# Nanobody substitutions against a Tox-SHH domain

The target is a Tox-SHH domain-containing protein from Candidatus Nucleicultrix amoebiphila.

Target sequence: MGEYRHTGGHHVHAKKAFEGHINYDPKKGFSISNEYMKSLGIDHLKVTSTQRRLFGELAKSGKPNTLKEHTRIAVESLVSGGEGKLTYNQARNIVSKSLKSLKAANVKTPTTIPWNS

Starting nanobody, numbered sequentially along the chain: QVQLVESGGGLVQPGGSLRLSCAASRSISDVDYVGWYRQAPGKERESVASHTLFGTIYYADSVKGRFTISRDNAKNTVYLQMNSLKPEDTAVYYCTTFNVDEEEESWGQGTQVTVSS

Structure prediction before any mutation:
Amino acid sequence: MGEYRHTGGHHVHAKKAFEGHINYDPKKGFSISNEYMKSLGIDHLKVTSTQRRLFGELAKSGKPNTLKEHTRIAVESLVSGGEGKLTYNQARNIVSKSLKSLKAANVKTPTTIPWNS
Amino acid sequence: QVQLVESGGGLVQPGGSLRLSCAASRSISDVDYVGWYRQAPGKERESVASHTLFGTIYYADSVKGRFTISRDNAKNTVYLQMNSLKPEDTAVYYCTTFNVDEEEESWGQGTQVTVSS
């Protein structure tokens, strides 16, 4: 896992959340490779499907669109979308690395809710 | 930080039941993760059960079907119902909570569970 330009695969924080952010480069987004997910028995499509569902719930909730809410969704998408193949602590540790990467790049606020339709 | 106090531990015969309680010093209704860990002498601390804000529940294979995690948000309390107890369940049991905007978990002091004839 690391920058998308090296790993490909799944952006841990959804890249669509930061479209248009001046400091965001999706090629540097913290990601987990398809090989890593396959080695754990994780279906990447189920992880993304969970993300989409949870962002839909965020959009309906009236809660502010914050990096905290996106971080919650990132953890749950790995836990639930990964169907228990990652423990909560494993998932939060992966997401913590993604969050630190965003903060180091001064990407502190999402610009949109992904898949908001 | 949330302060956590466990209770309900004790000595019980094999096949018996105990209900552990974890009282929180403030609201747990928006806490991302609540969990129970245990540590037997000479062993590493291990996750036993957990519950996420989004409703995902985890049980370790060694306790699945015998233990049930629950929370009562009105009482700010997390429970662990332990049935069909075995000598290998003997450990200090810890309650923990975590929020994604925190750096570290909150931990209780632990409660001893001893399963012996």
């Amino acid at each position: 896992m690391g920058e998308y330009r090296h790993t490909g695969g799944h952006h841990v924080h959804a890249k669509k959340a930061f479209e248009g952010h001046i400091n965001y480069d999706p090629k540097k987004g913290f990601s987990i490779s398809n090989e890593y997910m396959k080695s754990l028995g994780i279906d990447h499509l189920k992880v993304t499907s969970t993300q989409r569902r949870l962002f839909g719930e965020l959009a309906k909730s009236g809660k502010p669109n914050t990096l905290k809410e996106h971080t919650r969704i990132a953890v749950e998408s790995l836990v639930s979308g990964g169907e228990g193949k990652l423990t909560y602590n494993q998932a939060r540790n992966i997401v913590s690395k993604s969050l630190k990467s965003l903060k180091a790049a001064n990407v502190k606020t999402p610009t949109t809710i992904p898949w908001n339709s | 930080q949330v302060q956590l106090v466990e209770s309900g531990g004790g000595l019980v015969q094999p096949g018996g039941s105990l209900r552990l309680s974890c009282a929180a010093s403030r609201s747990i209704s928006d806490v991302d993760y609540v969990g129970w860990y245990r540590q037997a002498p000479g062993k590493e601390r291990e996750s036993v059960a957990s519950h996420t804000l989004f409703g995902t529940i985890y049980y370790a294979d060694s306790v699945k079907g015998r233990f049930t995690i629950s929370r009562d948000n009105a009482k700010n309390t997390v429970y662990l119902q332990m049935n069909s107890l075995k000598p290998e369940d003997t450990a200090v049991y810890y309650c923990t909570t975590f929020n994604v905007d925190e750096e570290e978990e909150s931990w209780g002091q632990g409660t001893q569970v001893t399963v012996s004839s």

All structures and binding effects here are computed predictions, and experiments might show something different.

## Y33W + L53E

The starting nanobody, our current lead, rests Y33 against target Y88 and L53 against target R72. With tryptophan and glutamate in their places, it is predicted to bind far worse. No reliable complex emerges; the indole may be too bulky beside Y88, though the added charge could also matter.

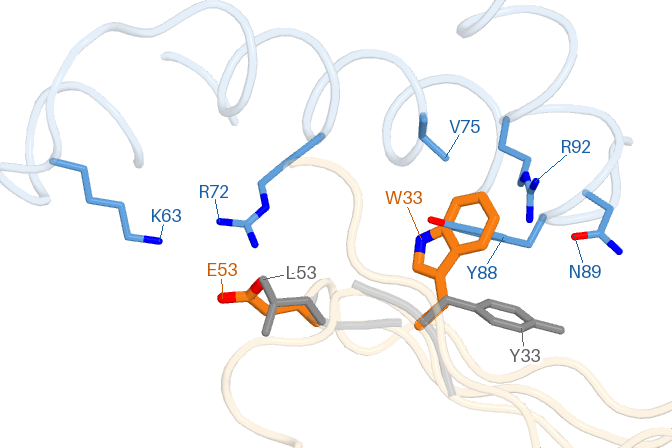
Y33W + L53E laid onto the earlier pose near target R72 and Y88, with old side chains gray, new ones orange and target residues blue. Only one of the repeated predictions is pictured each time, with dashes for its possible hydrogen bonds; only those that persist from model to model count as bonds in the text.

## T52V + E105H

Binder T52 hydrogen-bonds to target E76 and touches target Y88, while binder E105 pairs with target R92. Substituting valine and histidine greatly reduces predicted binding. The placement becomes uncertain, plausibly because valine lacks the hydroxyl and histidine the negative charge.

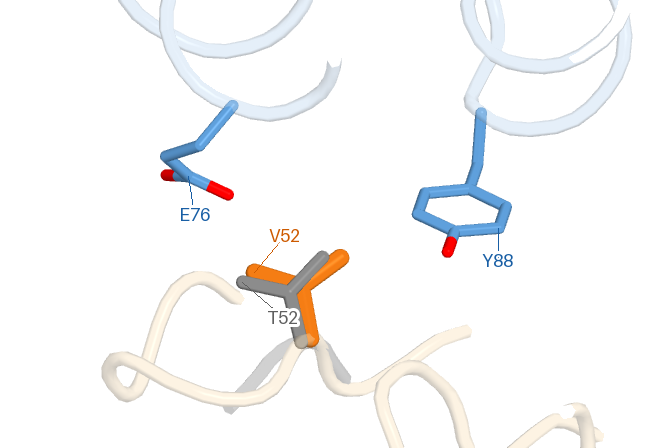
T52V on the earlier pose, with target E76 and Y88.

## F98I + E105D

This mutant shrinks CDR3's F98, which lies against target Y88 and R92, and shortens E105, the partner of that arginine. Predicted binding is essentially unchanged, and the current lead stays. Isoleucine keeps the packing, aspartate keeps the salt bridge, and binder V100 gains target V75, so conserving the chemistry seems sufficient here.

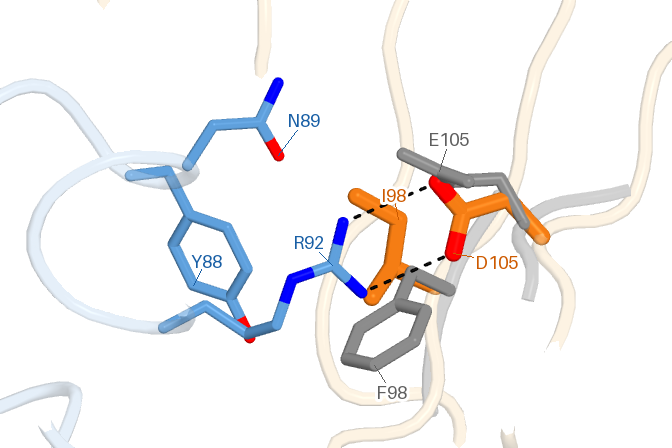
F98I + E105D beside target Y88, N89 and R92.

## F54L + T56N

In CDR2, F54 nestles against target L54, R72 and E76, and T56 hydrogen-bonds to that glutamate. Leucine and asparagine make a much poorer predicted binder. With no dependable structure, I can only infer that the ring, the hydroxyl or both help seat this loop.

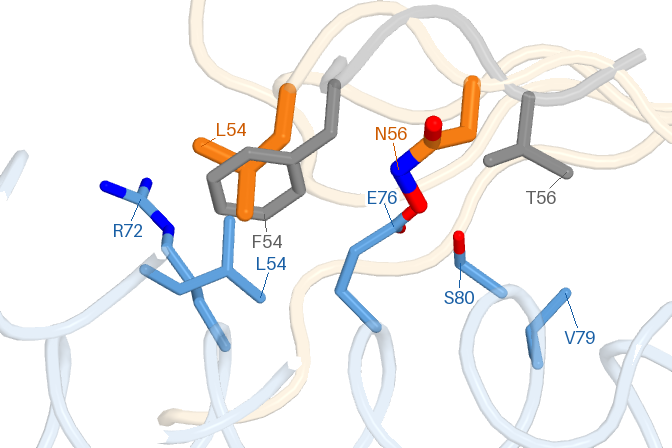
F54L + T56N with target L54, R72 and E76.

## T52N + L53S

Asparagine replaces binder T52, which meets target E76 and Y88, and serine replaces L53, which leans on target R72. Predicted binding falls sharply, leaving no well-defined pose. Asparagine can donate a hydrogen bond, but its reach may not suit E76; the serine's share is unresolved.

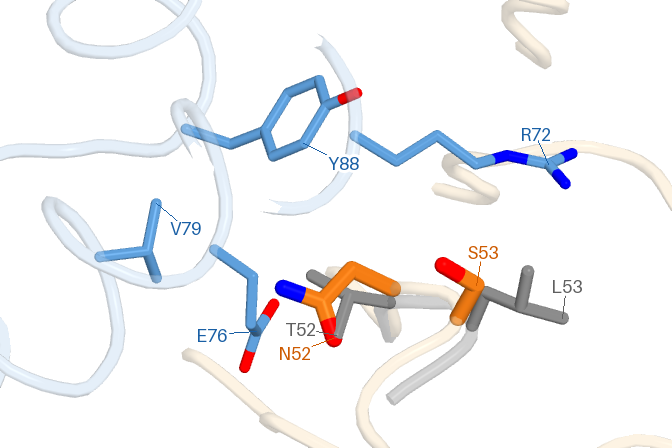
T52N + L53S on the earlier pose, near target R72, E76 and Y88.

## F98L + E103S

Binder F98, against target Y88 and R92, becomes leucine, and E103, which has no steady partner, becomes serine. The mutant is predicted to bind worse. L98 retains the packing and S103 grazes R92, but the surroundings rearrange. Despite some new contacts, binder E105 loses its salt bridge to R92, Y37 its hydrogen bond to target N89, and D101 its contact with target K68. Those losses probably outweigh the gains.

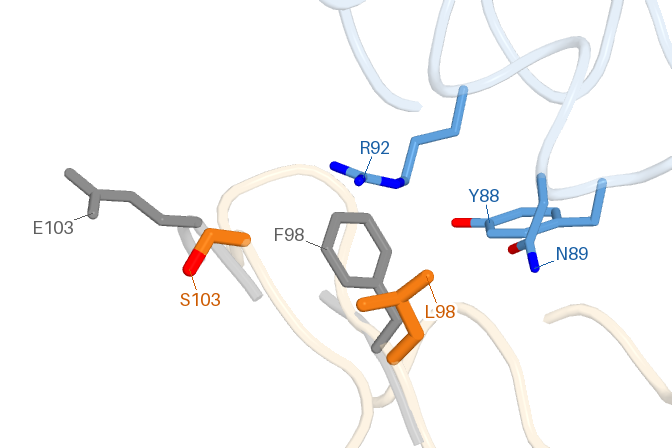
F98L + E103S beside target Y88, N89 and R92.

## Y33F + V100W

Binder Y33, on target Y88, loses its hydroxyl, while V100, on target T71 and R72, grows to tryptophan. Predicted binding improves, and this becomes the current lead.

F33 still meets Y88. W100 keeps valine's partners, extends to target V75, R92 and L99, and hydrogen-bonds to Y88. Binder D101 takes over the R72 salt bridge from D30, and binder E103 pairs with target K103. The indole likely fills space between the target's helices that valine leaves open, although the two substitutions are not tested separately.

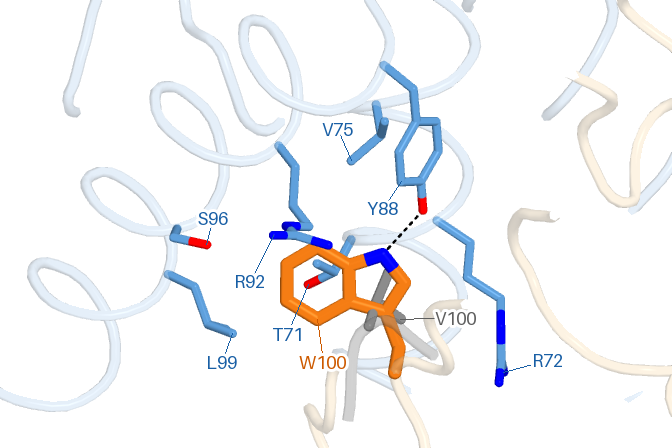
V100W among target T71, R72, V75, Y88, R92 and L99.

## D32S + F54K

Binder D32 forms a salt bridge with target R72, and F54 now contacts target L54, R72, I73 and E76. Changing them to serine and lysine is predicted to destabilize the complex severely. The nanobody docks differently, with K54 paired to target E57 and S32 just brushing target Y88. Removing both grips on R72 may release the original arrangement.

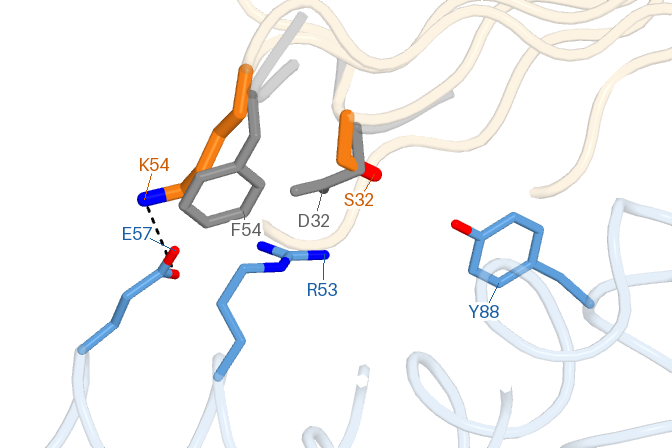
D32S + F54K near target E57 and Y88, with the old binder laid onto the new pose.

## D32R + F54E

The same binder residues, both touching target R72, become arginine and glutamate. This is a far poorer predicted binder, with no convincing placement. R32 would presumably repel R72, while E54 would bring a negative charge close to target E76.

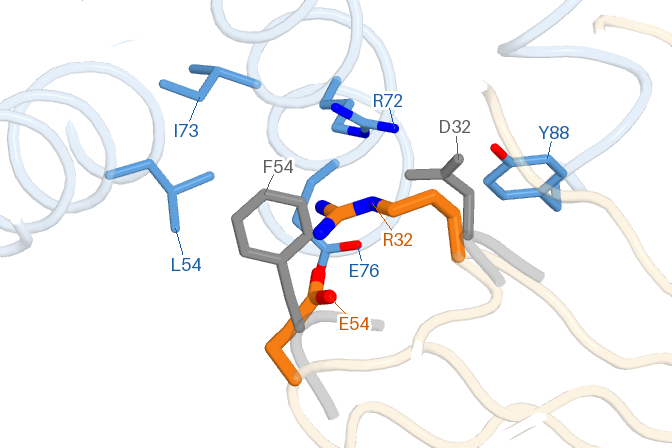
D32R + F54E on the earlier pose, with target L54, R72, I73 and E76.

## T52V + F98W

Valine replaces binder T52, beside target E76 and Y88, and tryptophan replaces F98, on target Y88 and R92. Predicted binding is greatly reduced and the docking is unresolved. A missing hydrogen bond to E76 could be responsible, as could crowding by the larger ring.

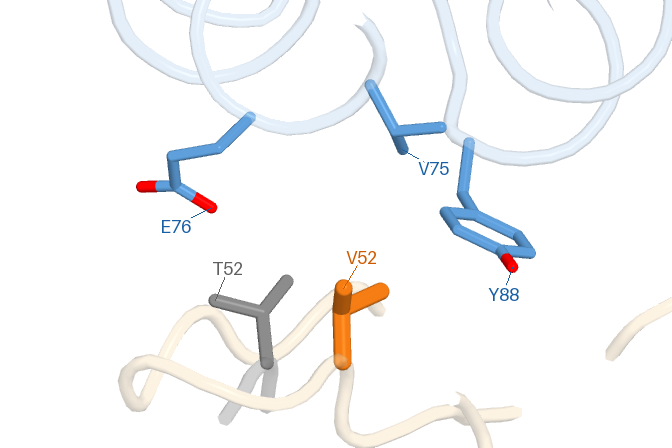
T52V near target V75, E76 and Y88.

## F98L + D101R

Binder D101 has a salt bridge to target R72 and a backbone hydrogen bond to target K68. It becomes arginine, while F98, on target Y88 and R92, becomes leucine. The pair is predicted to bind much worse. No trustworthy geometry results, but reversing a charge next to R72 and K68 probably adds repulsion to any cost of the leucine.

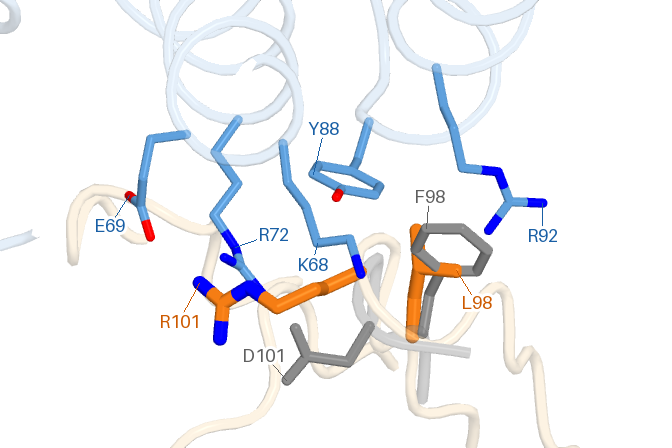
F98L + D101R on the earlier pose, with target K68, R72, Y88 and R92.

## D32F + T52I

Hydrophobic side chains replace binder D32 and T52, the polar partners of target R72 and E76. These substitutions are predicted to destabilize the complex heavily, and the nanobody finds no settled position. Both target charges would likely face groups unable to satisfy them.

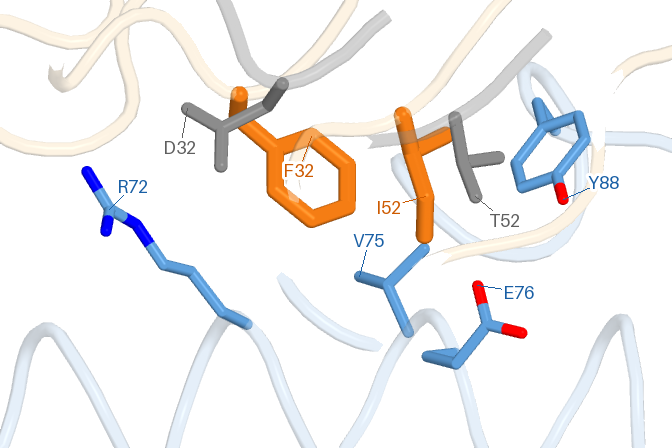
D32F + T52I beside target R72, E76 and Y88.

## F54H + W100V

Histidine replaces binder F54 on the patch around target L54 and I73, and W100, spanning target T71 to R92 and L99, reverts to valine. Predicted binding drops steeply, without a credible pose. Since valine supports a defined interface in the starting design, I suspect the more polar histidine adds to the cost of losing the indole.

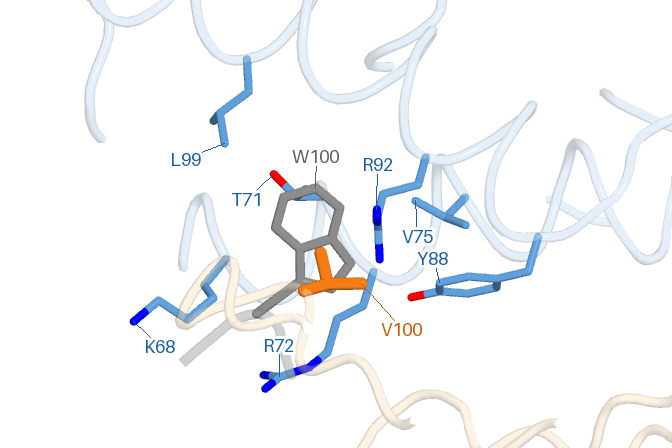
W100V on the earlier pose, among target T71, R72, V75, R92 and L99.

## L53S + N99S

In the current lead, L53 no longer contacts the target steadily and N99 only skims target R72. Turning both into serine gives a better predicted binder, which is carried forward. Neither serine makes a lasting contact, so the interface does not explain the gain. L53S is tolerated here, which casts suspicion on T52N in their earlier pairing, though the background differs.

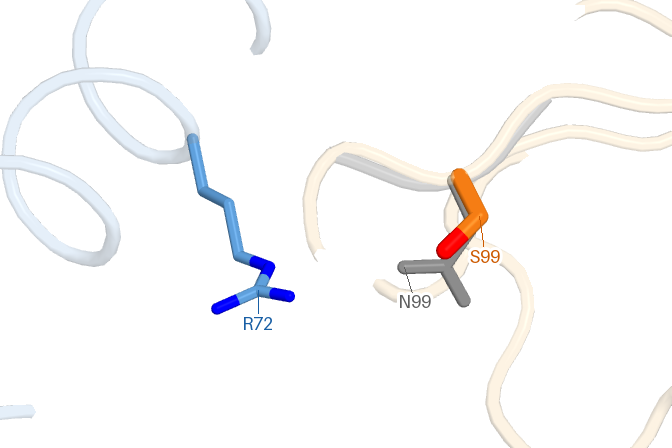
N99S beside target R72.

## D32Y + F98W

Larger aromatics replace binder D32, paired with target R72, and F98, seated on target Y88 and R92. The mutant is predicted to bind far worse and cannot be placed reliably. Tyrosine cannot supply the salt bridge, and either ring may be too big for its site.

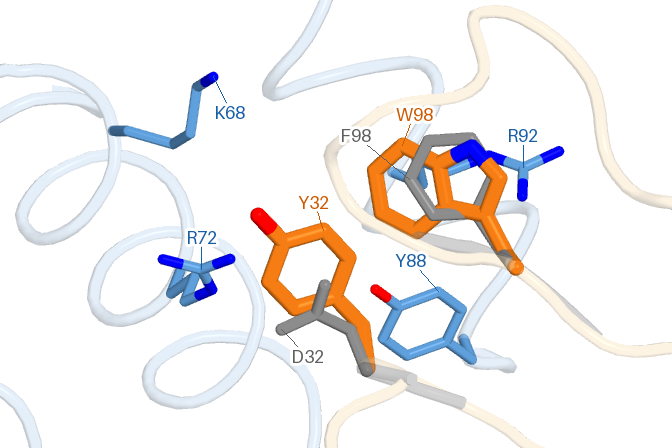
D32Y + F98W on the earlier pose, near target R72, Y88 and R92.

## D32H + E103Q

Binder D32 and E103 form salt bridges with target R72 and K103, respectively. With histidine and glutamine there, predicted binding is much reduced. H32 has no steady partner and Q103 only grazes target R92. The nanobody shifts, making new contacts around target G84 and N89 while its T52 leaves target E76 and Y88. The lost charges may have helped hold it in register.

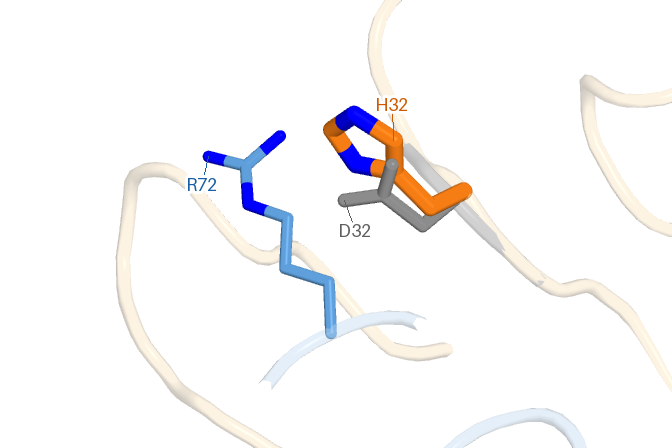
D32H near target R72, with the old binder laid onto the new pose.

## F33I + T56D

Binder F33, against target Y88, becomes isoleucine, and T56, hydrogen-bonded to target E76, becomes aspartate. The result is a far poorer predicted binder of uncertain orientation. Aspartate probably repels E76, and isoleucine offers Y88 no aromatic face.

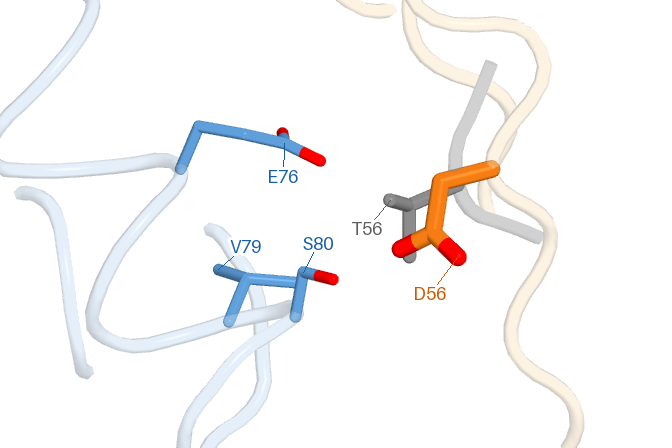
T56D on the earlier pose, with target E76, V79 and S80.

## F33Y + Y58N

Binder F33, on target Y88, regains its hydroxyl, and Y58, lying on target G84 and T87, becomes asparagine. The substitutions are predicted to stabilize the complex, making this the current lead. Y33 keeps its contact, N58 lightly touches target V79, E83 and G84, and binder W100 loses its hydrogen bond to Y88. These contacts give no clear reason for the gain, though a smaller residue may sit more easily against the target loop.

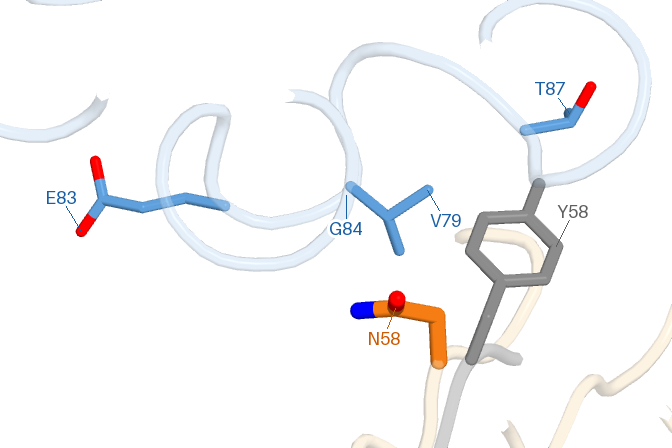
Y58N near target V79, E83, G84 and T87.

## Y33I + F98Y

Binder Y33 and F98 both meet target Y88, and F98 also meets target R92. Isoleucine at 33 and tyrosine at 98 greatly reduce predicted binding, and no clear pose remains. Both mutants carrying I33 fare badly, suggesting the ring matters, but the new hydroxyl at 98 may also be hard to accommodate.

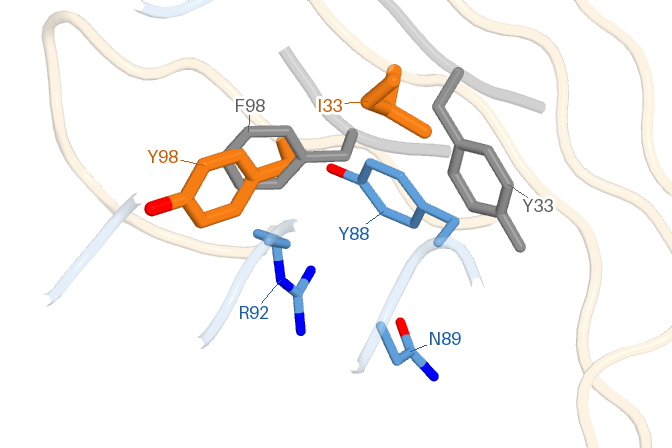
Y33I + F98Y beside target Y88, N89 and R92.

## The resulting design and the target's preferences

The best design comes from the F33Y + Y58N mutant and is predicted to bind far better than the start. With position 33 back to tyrosine, its net substitutions are L53S + Y58N + N99S + V100W.

Final sequence: QVQLVESGGGLVQPGGSLRLSCAASRSISDVDYVGWYRQAPGKERESVASHTSFGTINYADSVKGRFTISRDNAKNTVYLQMNSLKPEDTAVYYCTTFSWDEEEESWGQGTQVTVSS

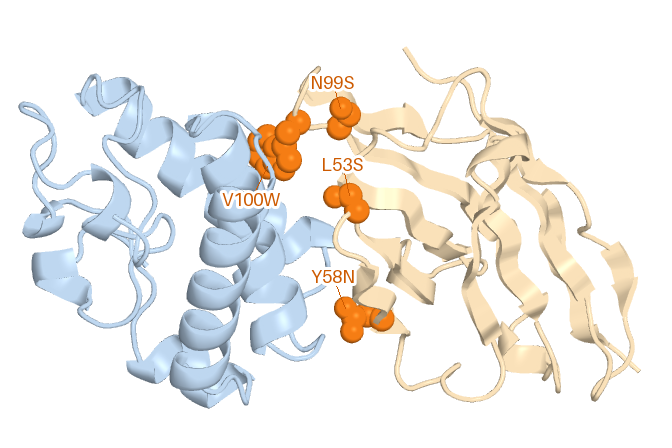
The final complex, with the target pale blue, the binder pale orange and side chains differing from the start as orange spheres.

The predictions favor acidic binder residues opposite the target's arginines: D32 and D101 at R72, and glutamate or perhaps aspartate at 105 facing R92. Target E76 is best served by the small hydroxyl donors T52 and T56. From the framework, Y37 hydrogen-bonds to target N89 and S47 rests on target T87.

For packing, they favor phenylalanine at binder position 54, tyrosine or phenylalanine at 33, and tryptophan at 100, reaching across target T71, R72, V75 and R92. Phenylalanine suits 98, with isoleucine tolerated alongside E105D. Small polar residues are acceptable at binder positions 53, 58 and 99.

Since all substitutions come in pairs, these preferences for single positions are inferences. With that caveat, the predictions argue against removing the acid at 32, placing positive charge opposite target R72 or negative charge beside target E76, replacing either threonine or F54, giving up the six-membered ring at 33, and enlarging F98.